A binder to this site on Chlorovirus sulfhydryl oxidase had to cover nonpolar side chains scattered among lysines and glutamates, across both helices and loops. The chemical problem was to exclude water from the former without stranding the charges of the latter.

Target sequence: MNSNKAPNFDPKIWGASMWLIFHMVALRFPVNPTISDKKRFETYYKSLPYVIPCDGCCIGFTKILEMTKFGAKDLKNRDALFSWTVKAHSLVNIKTGKEPRNEPEYWKKQYLSLANK

Starting minibinder, 67 residues: QLASEMSPEQKEAEFLAIAKELYGVDYSSVEDFKNSRKAKNGLSDKLIEESYEQLAKILAEKFDSDN

Structure prediction before any mutation:
């Protein structure tokens, strides 16, 4: 066995949970972010192609970042970042044959309903 | 040149090129893309059209941003 190769874990195990985190992290992005806030959250999402526990998924996320031109426009405020996570998720859904549902307002309502009272 | 100014043939070529780049699949036509969704995932015609339309919109935004 090649001990230098990182293991791949089946996305069926972790994928839904990972997207929950990506969406909820975006909902914690400030409504009026500072430059430091933007840098930290940009770094978080741009680092994902190096840490997703599946080689093919890392390649796929790199292509999503490129295709969507992820950057300053998506870090203007909370709604912009959250909407980008929904668009990114829809591109994965299109690839995997799921309903794409690029509907940020619908998903925002669903995820905010999970917040502590 | 804006995506709205492209001929249907140019739009299809761009869609297929970017679908290959994004998903790694050589579709021969937009119809091939749609049929693969029906065959592989059992999606309804409505969802297949929605998938195409949402992807095409994202690609058009990228194209306009590049030019």
């Amino acid at each position: 066995m090649n001990s230098n190769k990182a293991p791949n874990f089946d996305p069926k195990i972790w994928g839904a949970s990972m997207w929950l985190i990506f969406h909820m992290v975006a909902l914690r992005f400030p409504v009026n972010p500072t430059i430091s806030d933007k840098k930290r959250f940009e770094t978080y999402y741009k680092s994902l192609p190096y840490v997703i526990p599946c080689d093919g998924c890392c390649i796929g996320f790199t292509k999503i970042l490129e295709m969507t031109k992820f950057g300053a426009k998506d870090l203007k405020n909370r709604d912009a970042l959250f909407s980008w996570t929904v668009k990114a998720h829809s591109l994965v859904n299109i690839k995997t044959g799921k309903e794409p549902r690029n509907e940020p307002e619908y998903w925002k309502k669903q995820y905010l309903s999970l917040a502590n009272k | 040149q804006l995506a709205s100014e492209m001929s249907p043939e140019q739009k299809e070529a761009e869609f297929l090129a970017i679908a290959k780049e994004l998903y790694g699949v050589d579709y021969s036509s937009v119809e091939d893309f749609k049929n693969s969704r029906k065959a592989k995932n059992g999606l309804s015609d409505k969802l297949i059209e929605e998938s195409y339309e949402q992807l095409a919109k994202i690609l058009a935004e990228k194209f306009d941003s590049d030019n």

All structures and binding outcomes described here were computed rather than measured. Each round edited the best design so far, termed the parent.

## Round 1: E50K and Q54T

On binder helix 3, Glu50 lay near the target's like-charged Glu99 and Glu103, while Gln54 touched target Pro100 and hydrogen-bonded to the Asn102 backbone. With E50K and Q54T, predicted affinity increased greatly, and both were retained. Lys50 formed a salt bridge with target Glu99, and Thr54 met Ile94 and Pro100. Replacing repulsion with attraction plausibly helped, although neither edit was tested alone.

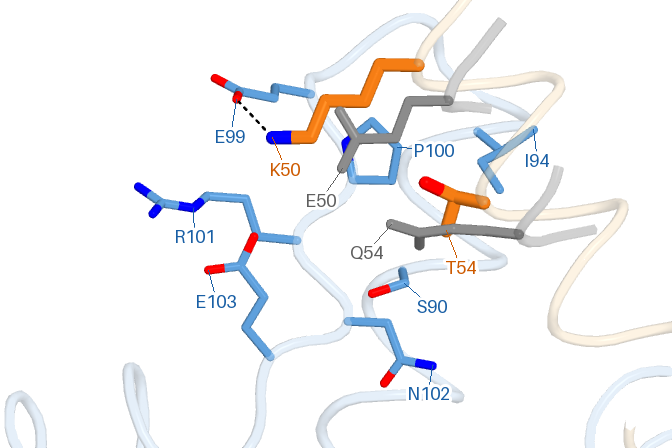
E50K and Q54T near target Ile94, Glu99, Pro100 and Glu103, with old side chains gray, new ones orange and target residues blue. The close-ups each come from a single predicted structure, whose polar contacts are dashed; the text goes by what most predictions agree on, which may be fewer bonds.

## Round 2: Q10E and A17P

Gln10 and Ala17, on binder helix 1, had no stable target contacts. The Q10E/A17P variant was predicted to bind far more weakly and was discarded. It could not be placed reliably on the target; proline, lacking a backbone amide hydrogen, may have disrupted the helix.

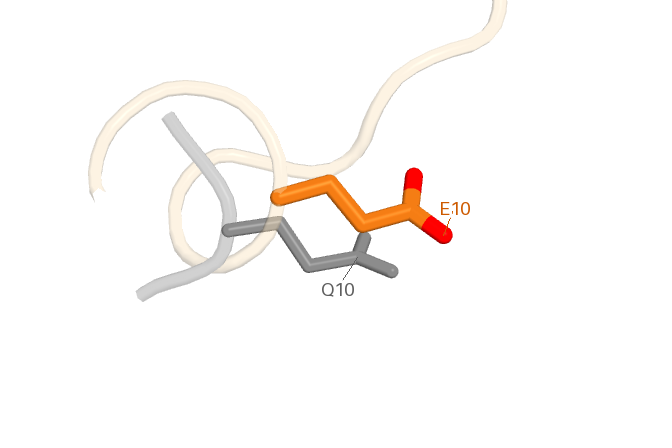
Q10E, with no target residue close enough to draw.

## Round 3: L22Y and L55M

Binder Leu22, on helix 1, rested against target Lys63, Ile64 and Met67, and Leu55, on helix 3, against Ile94. Predicted binding was essentially unchanged by L22Y and L55M, so the parent stood. Tyr22 kept leucine's partners and hydrogen-bonded to the target's Leu91 backbone, a bond that binder Tyr23 lost, while Met55 switched to target Met67. Gains and losses may have cancelled.

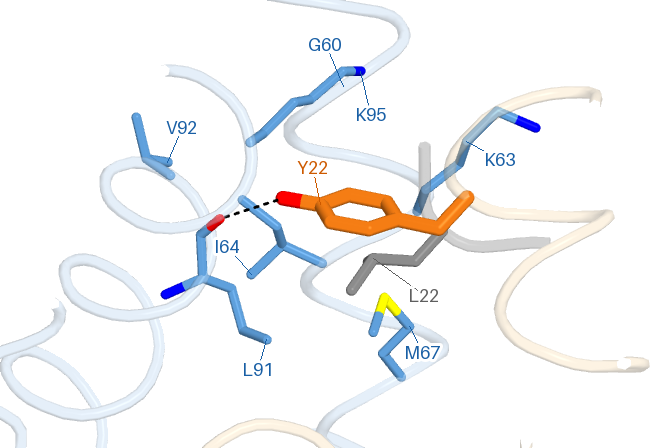
L22Y among target Lys63, Ile64, Met67, Leu91 and Lys95.

## Round 4: L22Q

L22Q put an amide where leucine had met target Lys63, Ile64 and Met67. Predicted affinity decreased sharply, and the edit was dropped. Gln22 only grazed target Met67 and Lys95, and binder Tyr23 lost its hydrogen bond. A polar amide probably covered this nonpolar patch poorly.

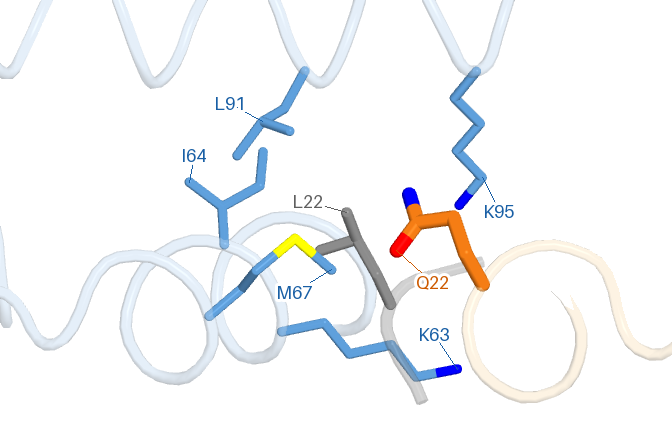
L22Q beside target Ile64, Met67 and Lys95.

## Round 5: L22F and R37V

L22F enlarged the same leucine, while R37V replaced a helix 2 arginine hydrogen-bonded to the target's Lys95 backbone. Predicted binding was greatly reduced, and neither was kept. Phe22 touched target Lys63, Met67 and Leu91, but Val37 made no lasting contact. Losing the arginine's bond was a plausible cause, though the ring may have contributed.

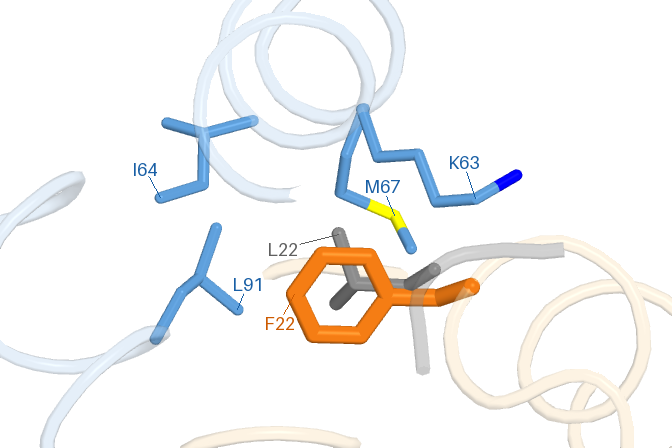
L22F near target Lys63, Ile64, Met67 and Leu91.

## Round 6: N41H and L47W

Binder Asn41, on helix 2, and Leu47, on helix 3, touched the target loop at Gly97 and Glu99, respectively. N41H with L47W was predicted to bind much more weakly, leaving the parent in place. His41 reached target Thr96 and Gly97, while Trp47 still met Glu99. These contacts did not explain the decline.

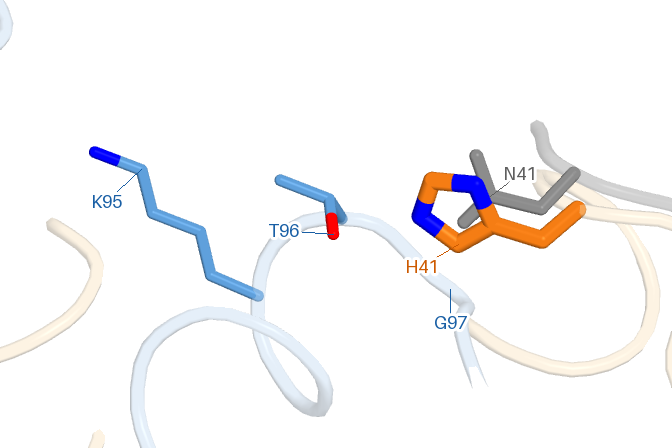
N41H beside target Lys95, Thr96 and Gly97.

## Round 7: R37F

R37F exchanged the arginine bonded to the target's Lys95 backbone for an aromatic residue. Predicted affinity decreased, and arginine stayed. Phe37 lay against target Ile94, but nonpolar contact apparently could not replace a hydrogen-bond donor.

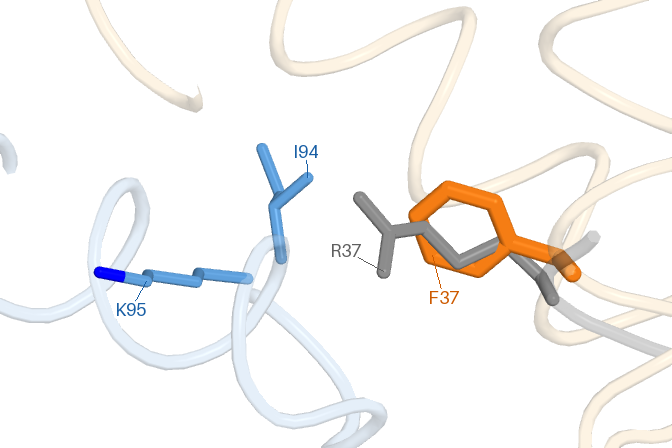
R37F near target Ile94 and Lys95.

## Round 8: R37M and S51Y

R37M removed the same donor, and S51Y enlarged a helix 3 serine touching target Ile94. Together they greatly reduced predicted binding and were rejected. Met37 scarcely reached Ile94, whereas Tyr51 hydrogen-bonded to the target backbone at Gly97 and Lys98. Binder Asn41 and Leu43 both lost contact with Gly97, so crowding may have compounded the missing arginine.

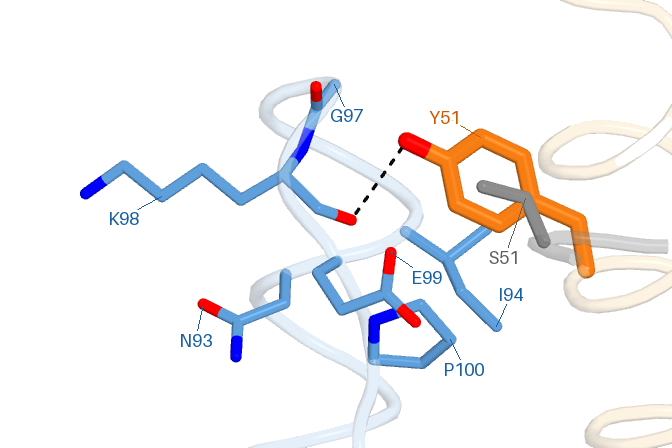
S51Y beside target Ile94, Gly97, Lys98 and Pro100.

## Round 9: S51T and D66V

S51T added a methyl group beside target Ile94, and D66V replaced a helix 3 aspartate salt-bridged to target Lys69. Predicted affinity decreased steeply, so the parent remained. Thr51 still touched Ile94, but Val66 had no persistent partner. The lost charge pair may have mattered, although helix 1 also shed contacts.

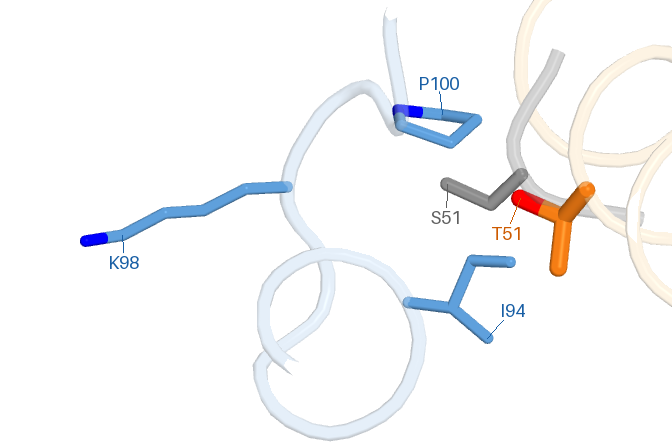
S51T near target Ile94, Lys98 and Pro100.

## Round 10: N41H

N41H alone replaced the asparagine touching target Gly97. This variant was predicted to bind more tightly and became the parent. His41 lay against target Thr96 and Gly97 and hydrogen-bonded to the Lys95 and Thr96 backbone, suggesting that a polar ring suited this exposed main chain. The comparison implicated L47W in round 6, perhaps through its bulk.

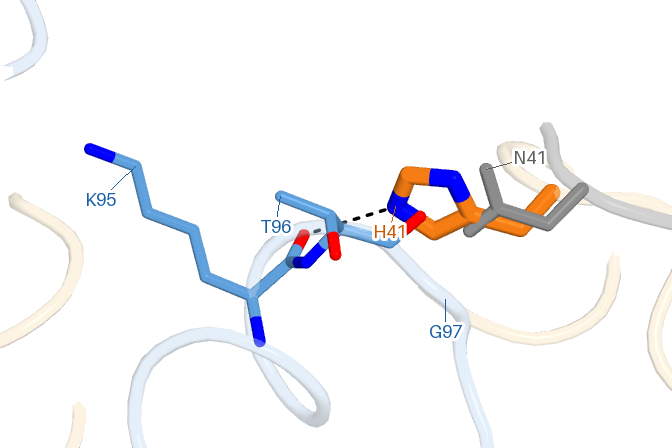
N41H alone, with target Lys95, Thr96 and Gly97.

## Round 11: Y23Q and S51I

Binder Tyr23, on helix 1, hydrogen-bonded to the target's Leu91 backbone and covered Ile94 and Lys95; binder Ser51 also touched Ile94. Y23Q with S51I sharply reduced predicted binding and was discarded. Gln23 made only glancing contact, Ile51 met target Ile94 and Pro100, and binder His41 lost its hydrogen bonds. Either the missing ring or the branched replacement for serine could have unsettled the fit.

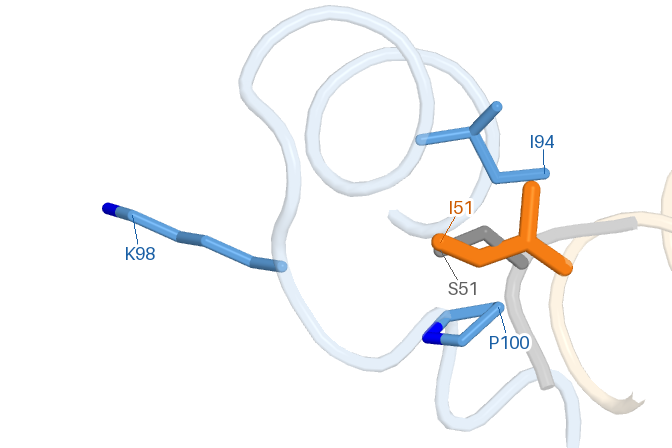
S51I near target Ile94, Lys98 and Pro100.

## Round 12: I18F and S65L

On binder helix 1, Ile18 touched target Met67, while Ser65, late in helix 3, had no stable partner. Predicted binding improved with I18F and S65L, and both were carried forward. Phe18 stayed against Met67, Leu65 met target Lys69 and Lys73, and binder Glu21 gained a salt bridge to target Lys63. Leucine may have benefited from the lysines' hydrocarbon stems, though either edit could have contributed.

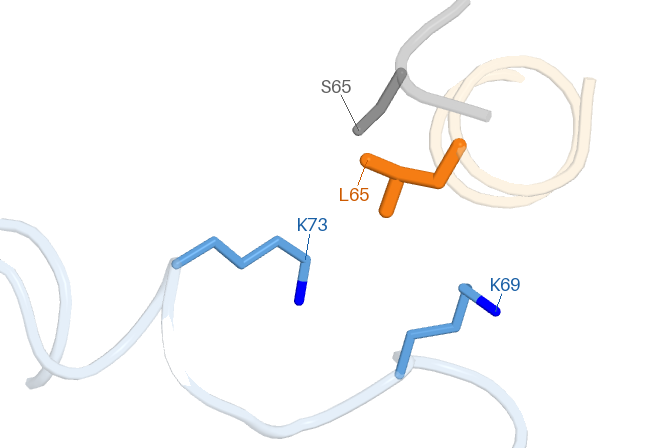
S65L beside target Lys69 and Lys73.

## Round 13: Y23K and L65F

Y23K replaced the tyrosine spanning target Leu91, Ile94 and Lys95, and L65F the leucine against target Lys69 and Lys73. The variant was predicted to bind more weakly and was set aside. Phe65 retained leucine's partners, whereas Lys23 engaged only target Lys95, including its backbone. Lost aromatic coverage seemed the likelier cause.

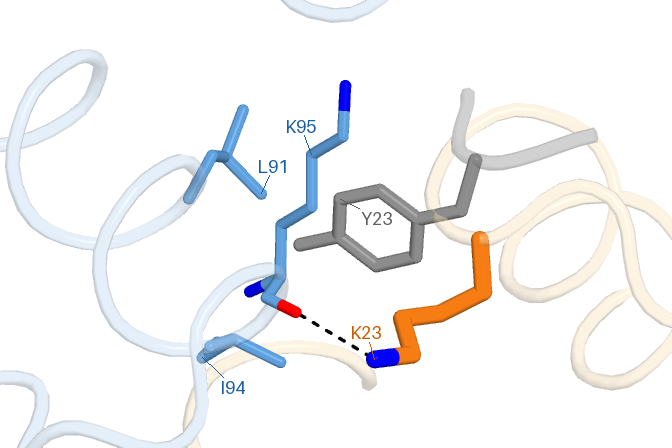
Y23K near target Leu91, Ile94 and Lys95.

## Round 14: L65A

L65A shortened the side chain lying against target Lys69 and Lys73. Predicted affinity decreased, so leucine was kept. Ala65 merely brushed Lys69, supporting a role for nonpolar reach at this position.

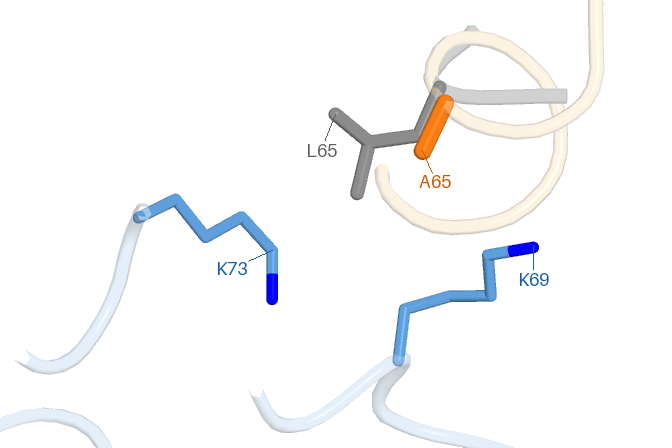
L65A beside target Lys69 and Lys73.

## Round 15: F33T and T54I

Binder Phe33, on helix 2, only skimmed target Ile94, while Thr54 contacted Ile94 and Pro100. Predicted binding was greatly reduced by F33T and T54I, and both were dropped. The binder shifted, leaving neither new residue in steady contact with the target. Phe33 may have supported the binder's own fold, but the edits were not separated.

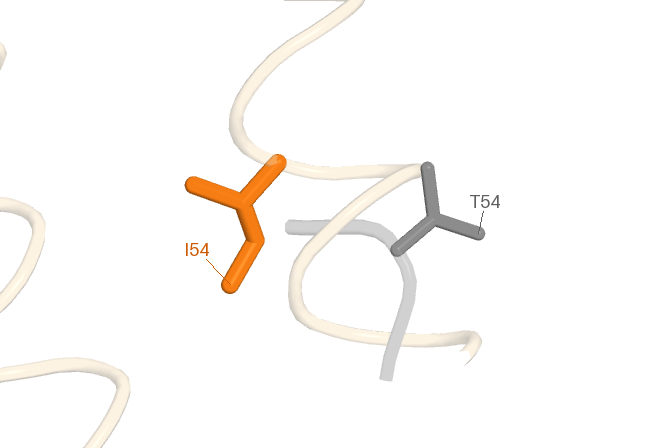
T54I, with the old binder overlaid on the new pose and no target residue close enough to draw.

## Round 16: E21F

E21F replaced a helix 1 glutamate that formed a salt bridge with target Lys63 and touched Met67. Predicted affinity decreased, and the parent was retained. Phe21 contacted target Lys63, Glu66 and Met67, with a backbone hydrogen bond to Lys63, but binder Leu22 lost most of its partners. The ring probably displaced its neighbor besides forfeiting the salt bridge.

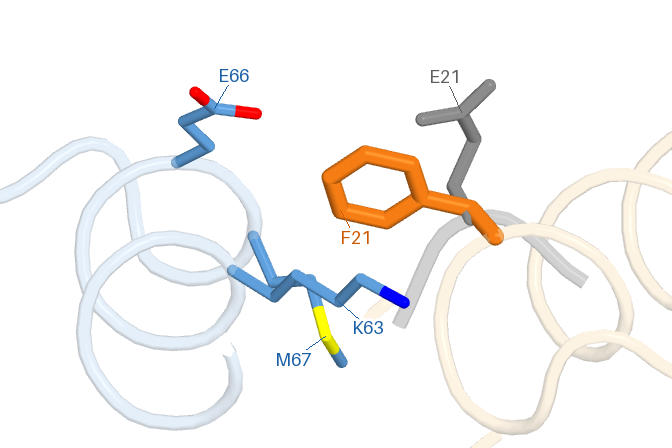
E21F near target Lys63, Glu66 and Met67.

## The resulting design and the target's preferences

The best design came from round 12. It carried I18F, N41H, E50K, Q54T and S65L and was predicted to bind far more tightly than the start, with a confidently modelled interface.

Final sequence: QLASEMSPEQKEAEFLAFAKELYGVDYSSVEDFKNSRKAKHGLSDKLIEKSYETLAKILAEKFDLDN

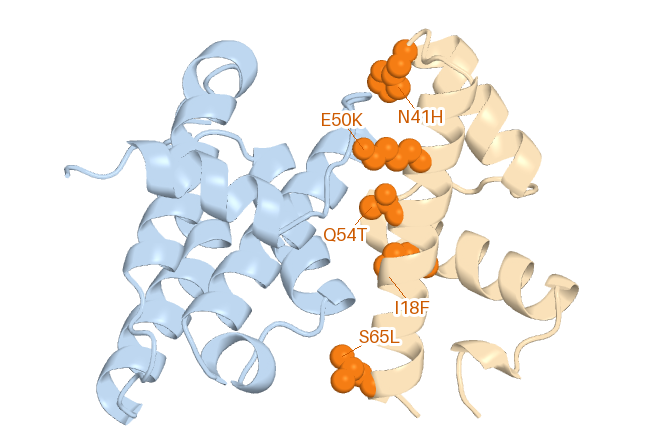
The final complex, with the target pale blue, the binder pale orange and side chains differing from the start as orange spheres.

The predictions favored a nonpolar center, with binder Phe18, Leu22 and Tyr23 covering target Met67, Leu91 and Ile94. Along the target backbone from Ile94 to Gly97, they favored binder Arg37 as a hydrogen-bond donor and His41 as a polar ring, although the histidine's hydrogen bonds did not persist in the final model. Around these, the preferred design matched charges, pairing binder Lys50 with target Glu99 and Glu103, Glu21 with target Lys63, and Asp66 with target Lys69, while binder Leu65 supplied nonpolar reach toward the target's lysines.

The predictions disfavored glutamine at binder position 22, phenylalanine at 21 or 37, tryptophan at 47 and alanine at 65. Less certainly, because the edits came in pairs, they argued against enlarging Ser51, replacing Tyr23, Phe33, Thr54 or Asp66, or putting proline within helix 1.